Student: How does a nanobody grip a site where exposed strands carry aromatic and aliphatic side chains, bordered by polar, charged loops? The target is a DUF4258 domain-containing protein from Thermofilum adornatum.

Target: MIKKKLVFTKHAREAIVKRELDAESILNAILAPDELFWDRRSGCMVAIKKDDLALIVVYEVTNEKFRVVTAFKSSKLVKLIRSKLSKGFWVKIQ

Starting nanobody: DVQLVESGGGLVQPGGSLRLSCAASESISIFIPMAWYRQGPGEQRELVAVIISETTTYYADSVKGRFTISRDNAKNMVYLLMSNLRPEDTAVYYCNRGNRDPWGQGTQVTVSS

Tutor: It has to cover greasy surface while giving buried polar groups partners. Every structure and outcome here is a computed prediction, not an experimental finding. Numbering runs sequentially along each chain, without an antibody scheme. Swaps are always in the binder, and the parent is the best design so far.

Student: Do Ser27Arg, Tyr58Gln and Gly98Ile make a better binder?

Tutor: No, a worse one, by prediction. In the parent, CDR1's Ser27 makes a backbone hydrogen bond to target Asn63, CDR2's Tyr58 rests on target Val91, and CDR3's Gly98 grazes target Trp38. The mutant has no reliable pose to compare.

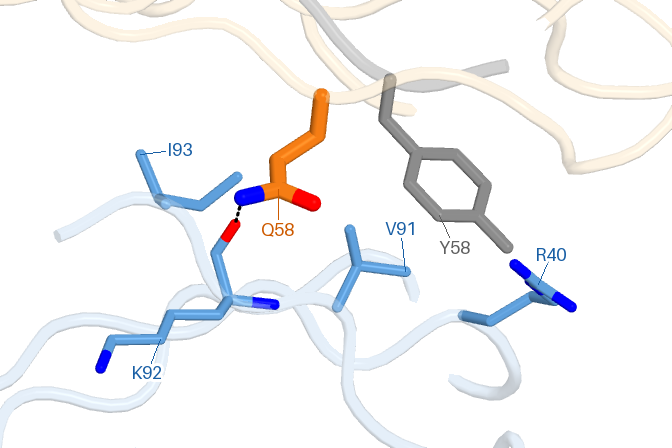
Tyr58Gln near target Val91, with the old side chain gray, the new one orange and target residues blue. These views use one predicted model apiece and draw its polar contacts as dashes; the text counts only contacts that most of the models share.

Student: Following Ser27Arg, Pro33Ala and Ile52Leu, how does binding compare?

Tutor: It is predicted to be weaker, with an uncertain pose. Pro33 lies against target Trp38 and Met45, and Ile52 against Met45 and Ile93, so reshaping both may loosen this hydrophobic patch.

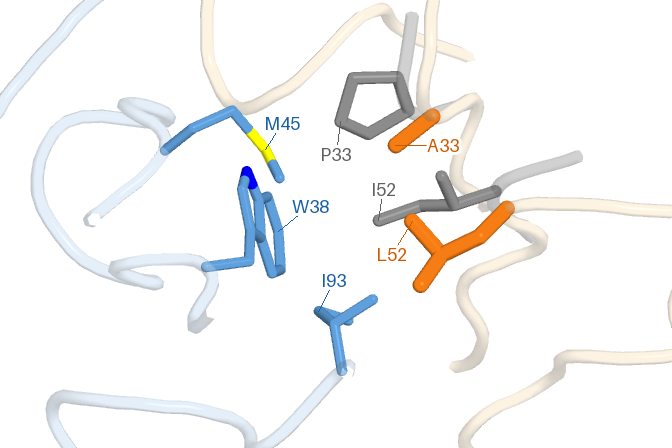
Ile52Leu and Pro33Ala, overlaid on the parent's pose, with target Trp38, Met45 and Ile93.

Student: Do Ser27Arg and Ile32Pro gain or lose affinity?

Tutor: They lose predicted affinity, and placement is unclear. Ile32 normally covers target Val61, Thr62 and Asn63; proline might distort CDR1 there.

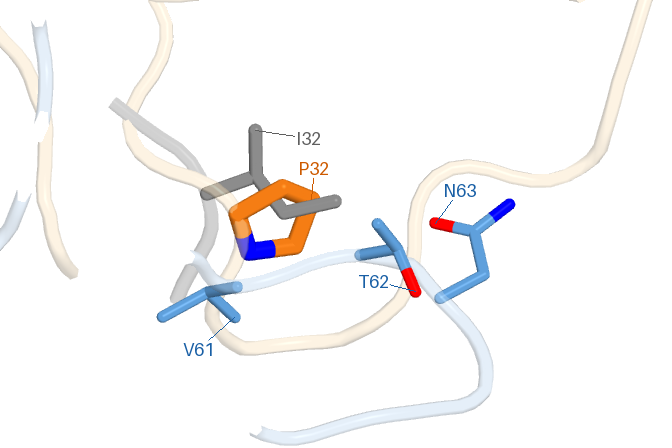
Ile32Pro beside target Val61, Thr62 and Asn63.

Student: Would Ile32Thr with Tyr58Phe be worth keeping?

Tutor: No, modelled binding declines. Threonine makes position 32 more polar, and phenylalanine drops a hydroxyl near target Val91. Without a dependable pose, the cause stays open.

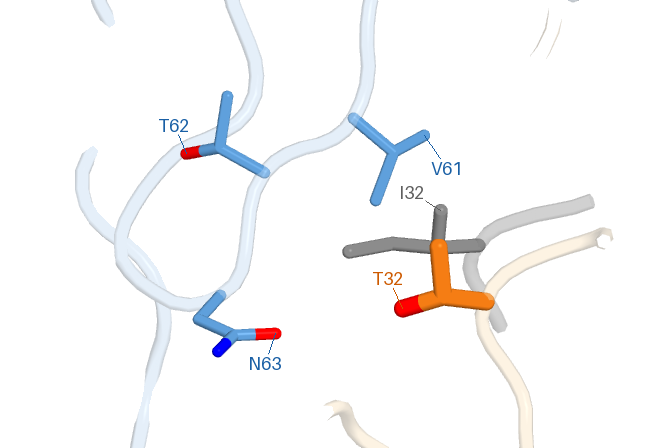
Ile32Thr, overlaid on the parent's pose, with target Val61, Thr62 and Asn63.

Student: Do Ile32Ser and Thr56Leu improve the binder?

Tutor: No, it is predicted to be about the same, so the parent stays. Ser32 keeps only target Val61, but adds a backbone-to-backbone hydrogen bond with it, perhaps offsetting lost contacts such as Ser27's bond. Leu56 touches target Ile93, as threonine does.

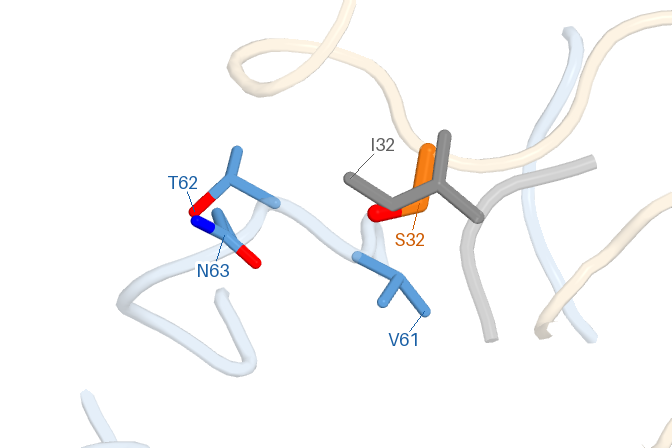
Ile32Ser beside target Val61, Thr62 and Asn63.

Student: How does the mutant with Pro33Val, Ile52Tyr and Asn99Thr compare?

Tutor: It binds worse in the model, with no clear pose. Tyrosine may crowd target Met45, and the parent's Asn99 hydrogen-bonds to the backbone of target Arg40 and Arg41, which shorter threonine might not reach.

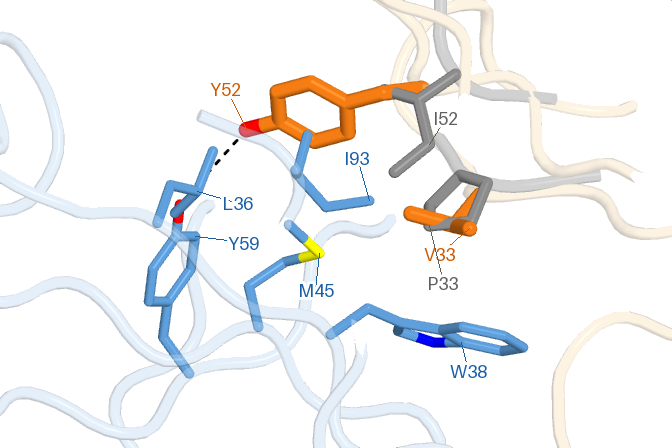
Ile52Tyr and Pro33Val near target Trp38, Met45 and Ile93.

Student: Is affinity gained or lost with Ser29Asp and Pro33Val?

Tutor: Lost, by prediction, and the pose is unresolved. Ser29's backbone bonds to target Asn63 in the parent. Valine removes the proline ring from target Trp38 and Met45, possibly loosening the loop too.

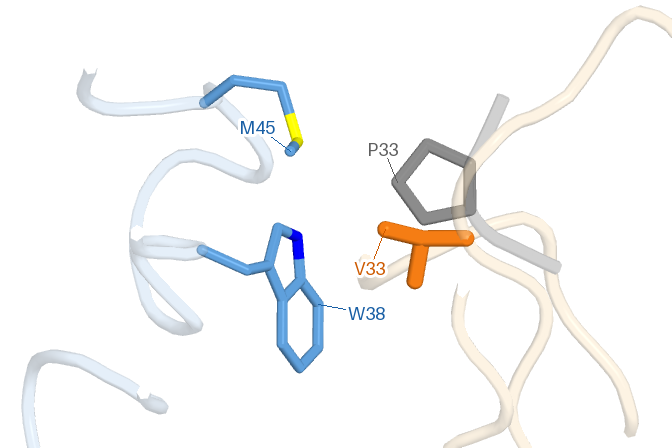
Pro33Val beside target Trp38 and Met45.

Student: Should we keep Tyr58Leu, Asn99Gly and Arg100Lys?

Tutor: No, expected binding falls, without a trustworthy pose. The swaps remove the ring on target Val91, the amide at position 99, and an arginine that salt-bridges target Glu60 and bonds to the backbone of Ser42 and Gly43. Their effects can't be separated.

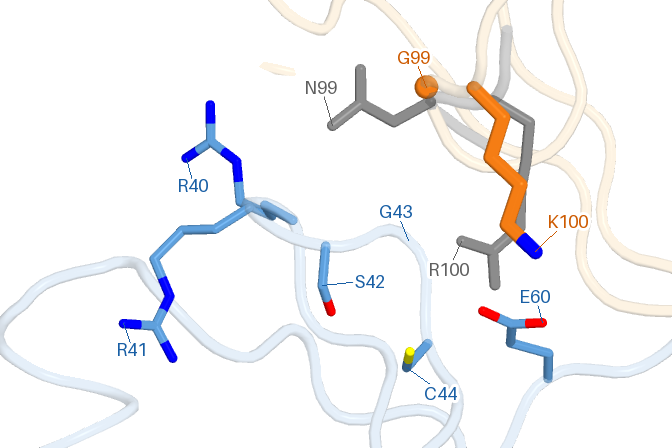
Arg100Lys and Asn99Gly, overlaid on the parent's pose, near target Arg40, Arg41, Ser42 and Glu60.

Student: Do Val50Lys and Gly98Arg make it better?

Tutor: No, the prediction is worse, and placement is uncertain. Val50 in CDR2 sits against target Trp38, with Gly98 nearby. Long, charged side chains may be costly to bury there.

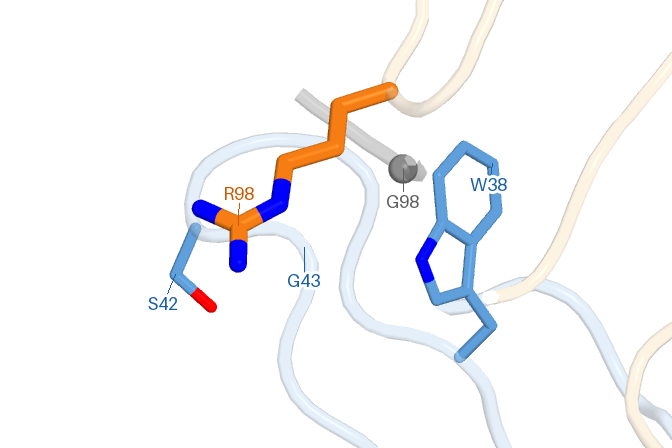
Gly98Arg near target Trp38, Ser42 and Gly43.

Student: After Ser27Arg, Ser29Asp and Tyr58Trp, how does binding compare?

Tutor: It is predicted to be better, making this the new parent. Positions 27 and 29 keep their backbone bonds to target Asn63, Asp29 adds a salt bridge to target Lys4, and Trp58 sets a broader ring on Val91. These plausibly outweigh Arg100's lost bridge to target Glu60. Arg27 and Asp29 both appear in earlier weaker mutants, so the accompanying swaps matter.

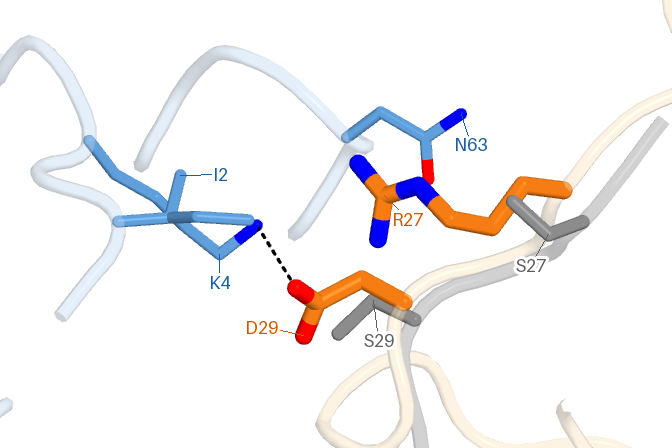
Ser29Asp and Ser27Arg near target Ile2, Lys4 and Asn63.

Student: Do Ile32Lys, Thr56Tyr and Gly98Trp gain affinity or lose it?

Tutor: They lose a great deal in the model, which finds no convincing pose. Charge beside target Val61, or bulky rings beside Ile93 and Trp38, could be responsible.

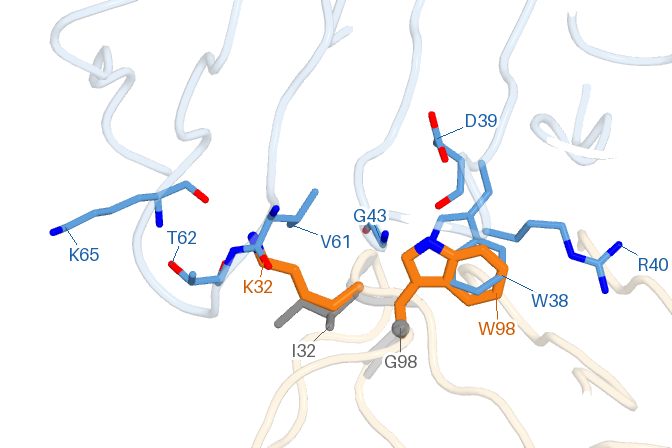
Gly98Trp and Ile32Lys, overlaid on the parent's pose, near target Trp38, Gly43, Val61 and Thr62.

Student: Are Ile32Leu and Pro33Ala worth adopting?

Tutor: No, predicted binding drops. Leu32 keeps target Val61 but loses Thr62 and Asn63; Ala33 keeps target Trp38 but loses Met45. Arg100 regains its salt bridge, which apparently cannot make up for the thinner packing.

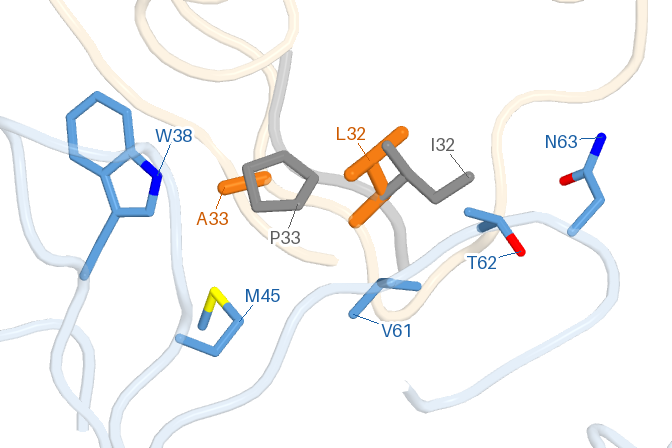
Ile32Leu and Pro33Ala with target Trp38, Met45, Val61, Thr62 and Asn63.

Student: Do Phe31Leu and Ile52Val make a better binder?

Tutor: Yes, by prediction, and both carry forward. Phe31 only brushes target Val61, whereas Leu31 settles against target Phe66. Val52 keeps target Ile93 while losing Met45. The new hydrophobic contact may explain the gain, though neither swap is tested alone.

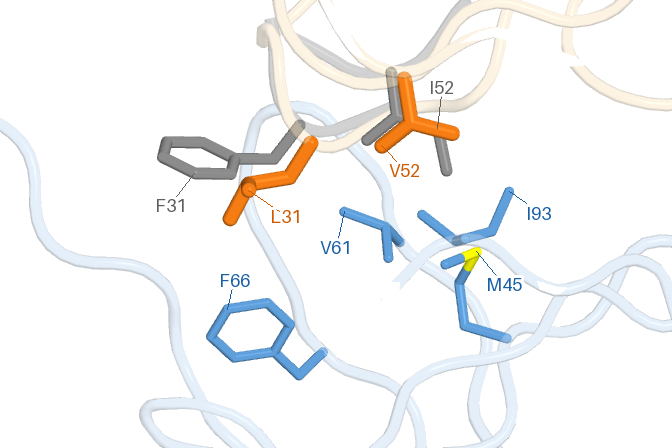
Ile52Val and Phe31Leu with target Met45, Val61, Phe66 and Ile93.

Student: Following Pro33Phe and Gly98Arg, where does binding stand?

Tutor: Far below the parent's in the model, with no reliable pose. Both put large side chains where compact ones meet target Trp38, so crowding is plausible.

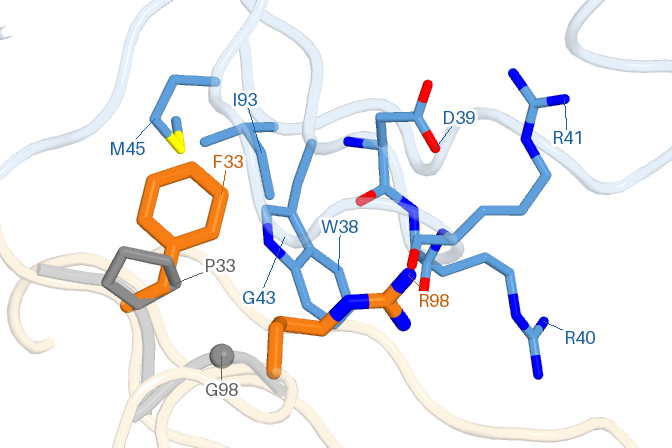
Pro33Phe and Gly98Arg, overlaid on the parent's pose, near target Trp38, Gly43 and Met45.

Student: What happens to affinity with Asp29Ser, Thr55Ser and Trp58Tyr?

Tutor: It is predicted to fall. Ser29 offers target Lys4 a hydrogen bond in place of the salt bridge, Tyr58 still meets target Val91, and position 55 has no lasting contact either way. This suggests the charge pair, the larger ring or both are useful.

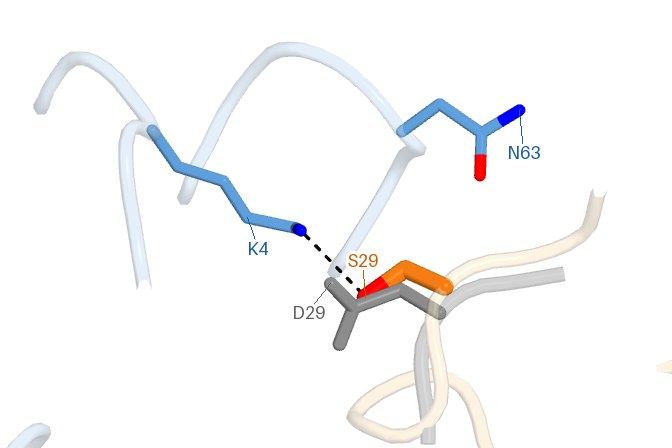
Asp29Ser beside target Lys4 and Asn63.

Student: Would Leu31Phe, Ile32Val and Gly98Pro be worth keeping?

Tutor: No, computed binding declines sharply. Phe31 gives up target Phe66, and Val32 no longer reaches target Asn63. Pro98 meets target Trp38 while Pro33 loses it, as though one displaces the other.

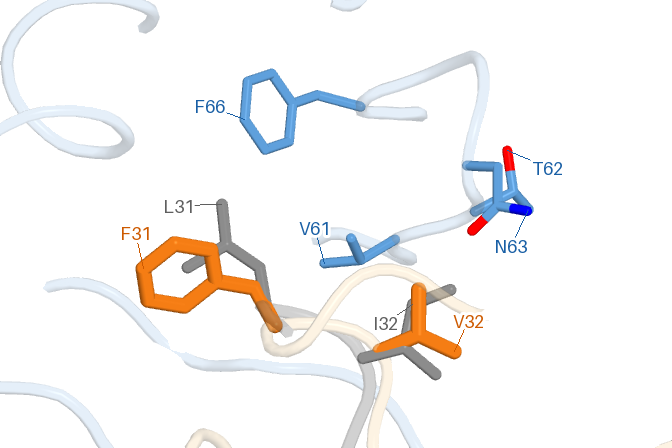
Ile32Val and Leu31Phe with target Val61, Thr62, Asn63 and Phe66.

Student: Do Thr56Gly and Arg100Lys improve the binder?

Tutor: Yes, greatly, by prediction, so this becomes the parent. Gly56 gives up most contact with target Ile93, and Lys100 merely brushes target Ser42, without arginine's bridge to Glu60. But Thr57 gains a backbone-to-backbone hydrogen bond with target Gln94, and Val52 reaches Met45. Glycine may let CDR2 settle closer, although the swaps aren't separated.

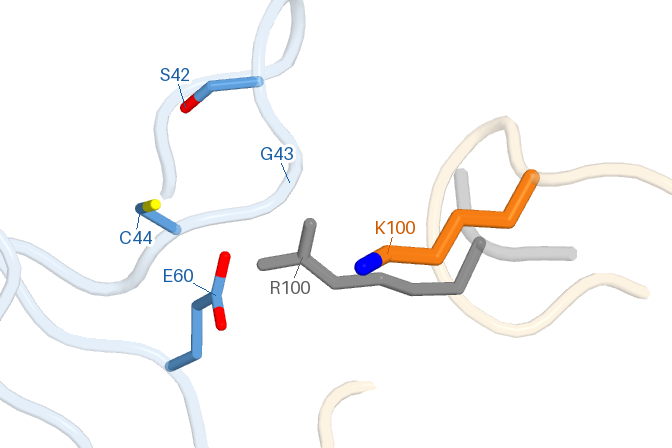
Arg100Lys near target Ser42, Gly43 and Glu60.

Student: After Ile32Val, Gly56Ile and Thr57His, how does binding compare?

Tutor: It is predicted to be much worse. Ile56 touches target Ile93, but His57 lacks the bond to Gln94, Val50 loses Ile93, Val52 loses Met45, and Val32 loses Asn63. CDR2 seems to sit less snugly, and a new bridge from Lys100 to target Glu60 does not rescue it.

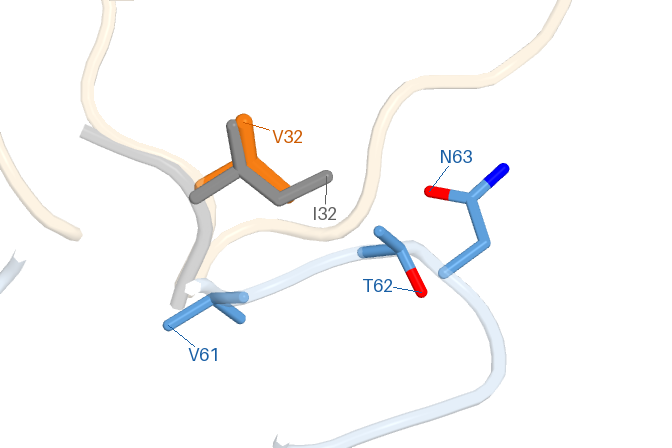
Ile32Val beside target Val61, Thr62 and Asn63.

Student: Which design is best overall?

Tutor: The one carrying Ser27Arg, Ser29Asp, Phe31Leu, Ile52Val, Thr56Gly, Tyr58Trp and Arg100Lys. It has a confidently modelled interface and is predicted to bind far better than the start.

Final nanobody: DVQLVESGGGLVQPGGSLRLSCAASERIDILIPMAWYRQGPGEQRELVAVIVSETGTWYADSVKGRFTISRDNAKNMVYLLMSNLRPEDTAVYYCNRGNKDPWGQGTQVTVSS

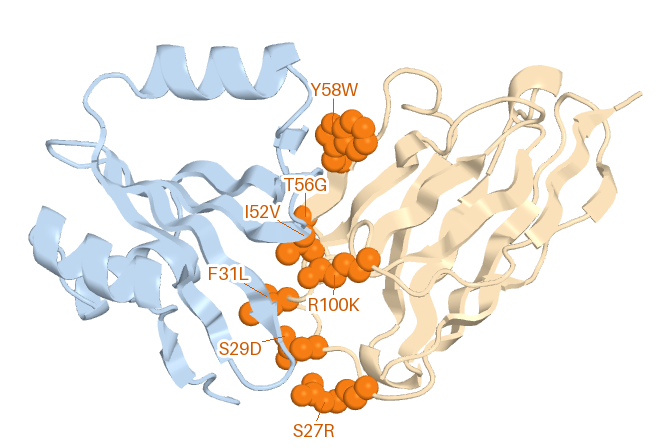
The final complex, with the target pale blue, the binder pale orange and side chains that differ from the start as orange spheres.

Student: So what does this target want?

Tutor: The predictions favor compact hydrophobic side chains on its strands: binder Pro33, Val50 and Val52 over target Trp38, Met45 and Ile93, with framework Leu47 against Trp38 and Arg40. They favor Leu31 on target Phe66, Ile32 along Val61 to Asn63, and a broad ring, Trp58, on Val91 and Lys92.

At the edges, they favor an acid at 29 facing target Lys4, backbone bonds from 27 and 29 to Asn63, and glycine at 56 beside Thr57's backbone bond to Gln94. A bridge to target Glu60 appears dispensable. Since swaps come in groups, the cautions are inferences: avoid replacing Pro33 or Gly98, and avoid adding bulk or charge around target Trp38 and Met45.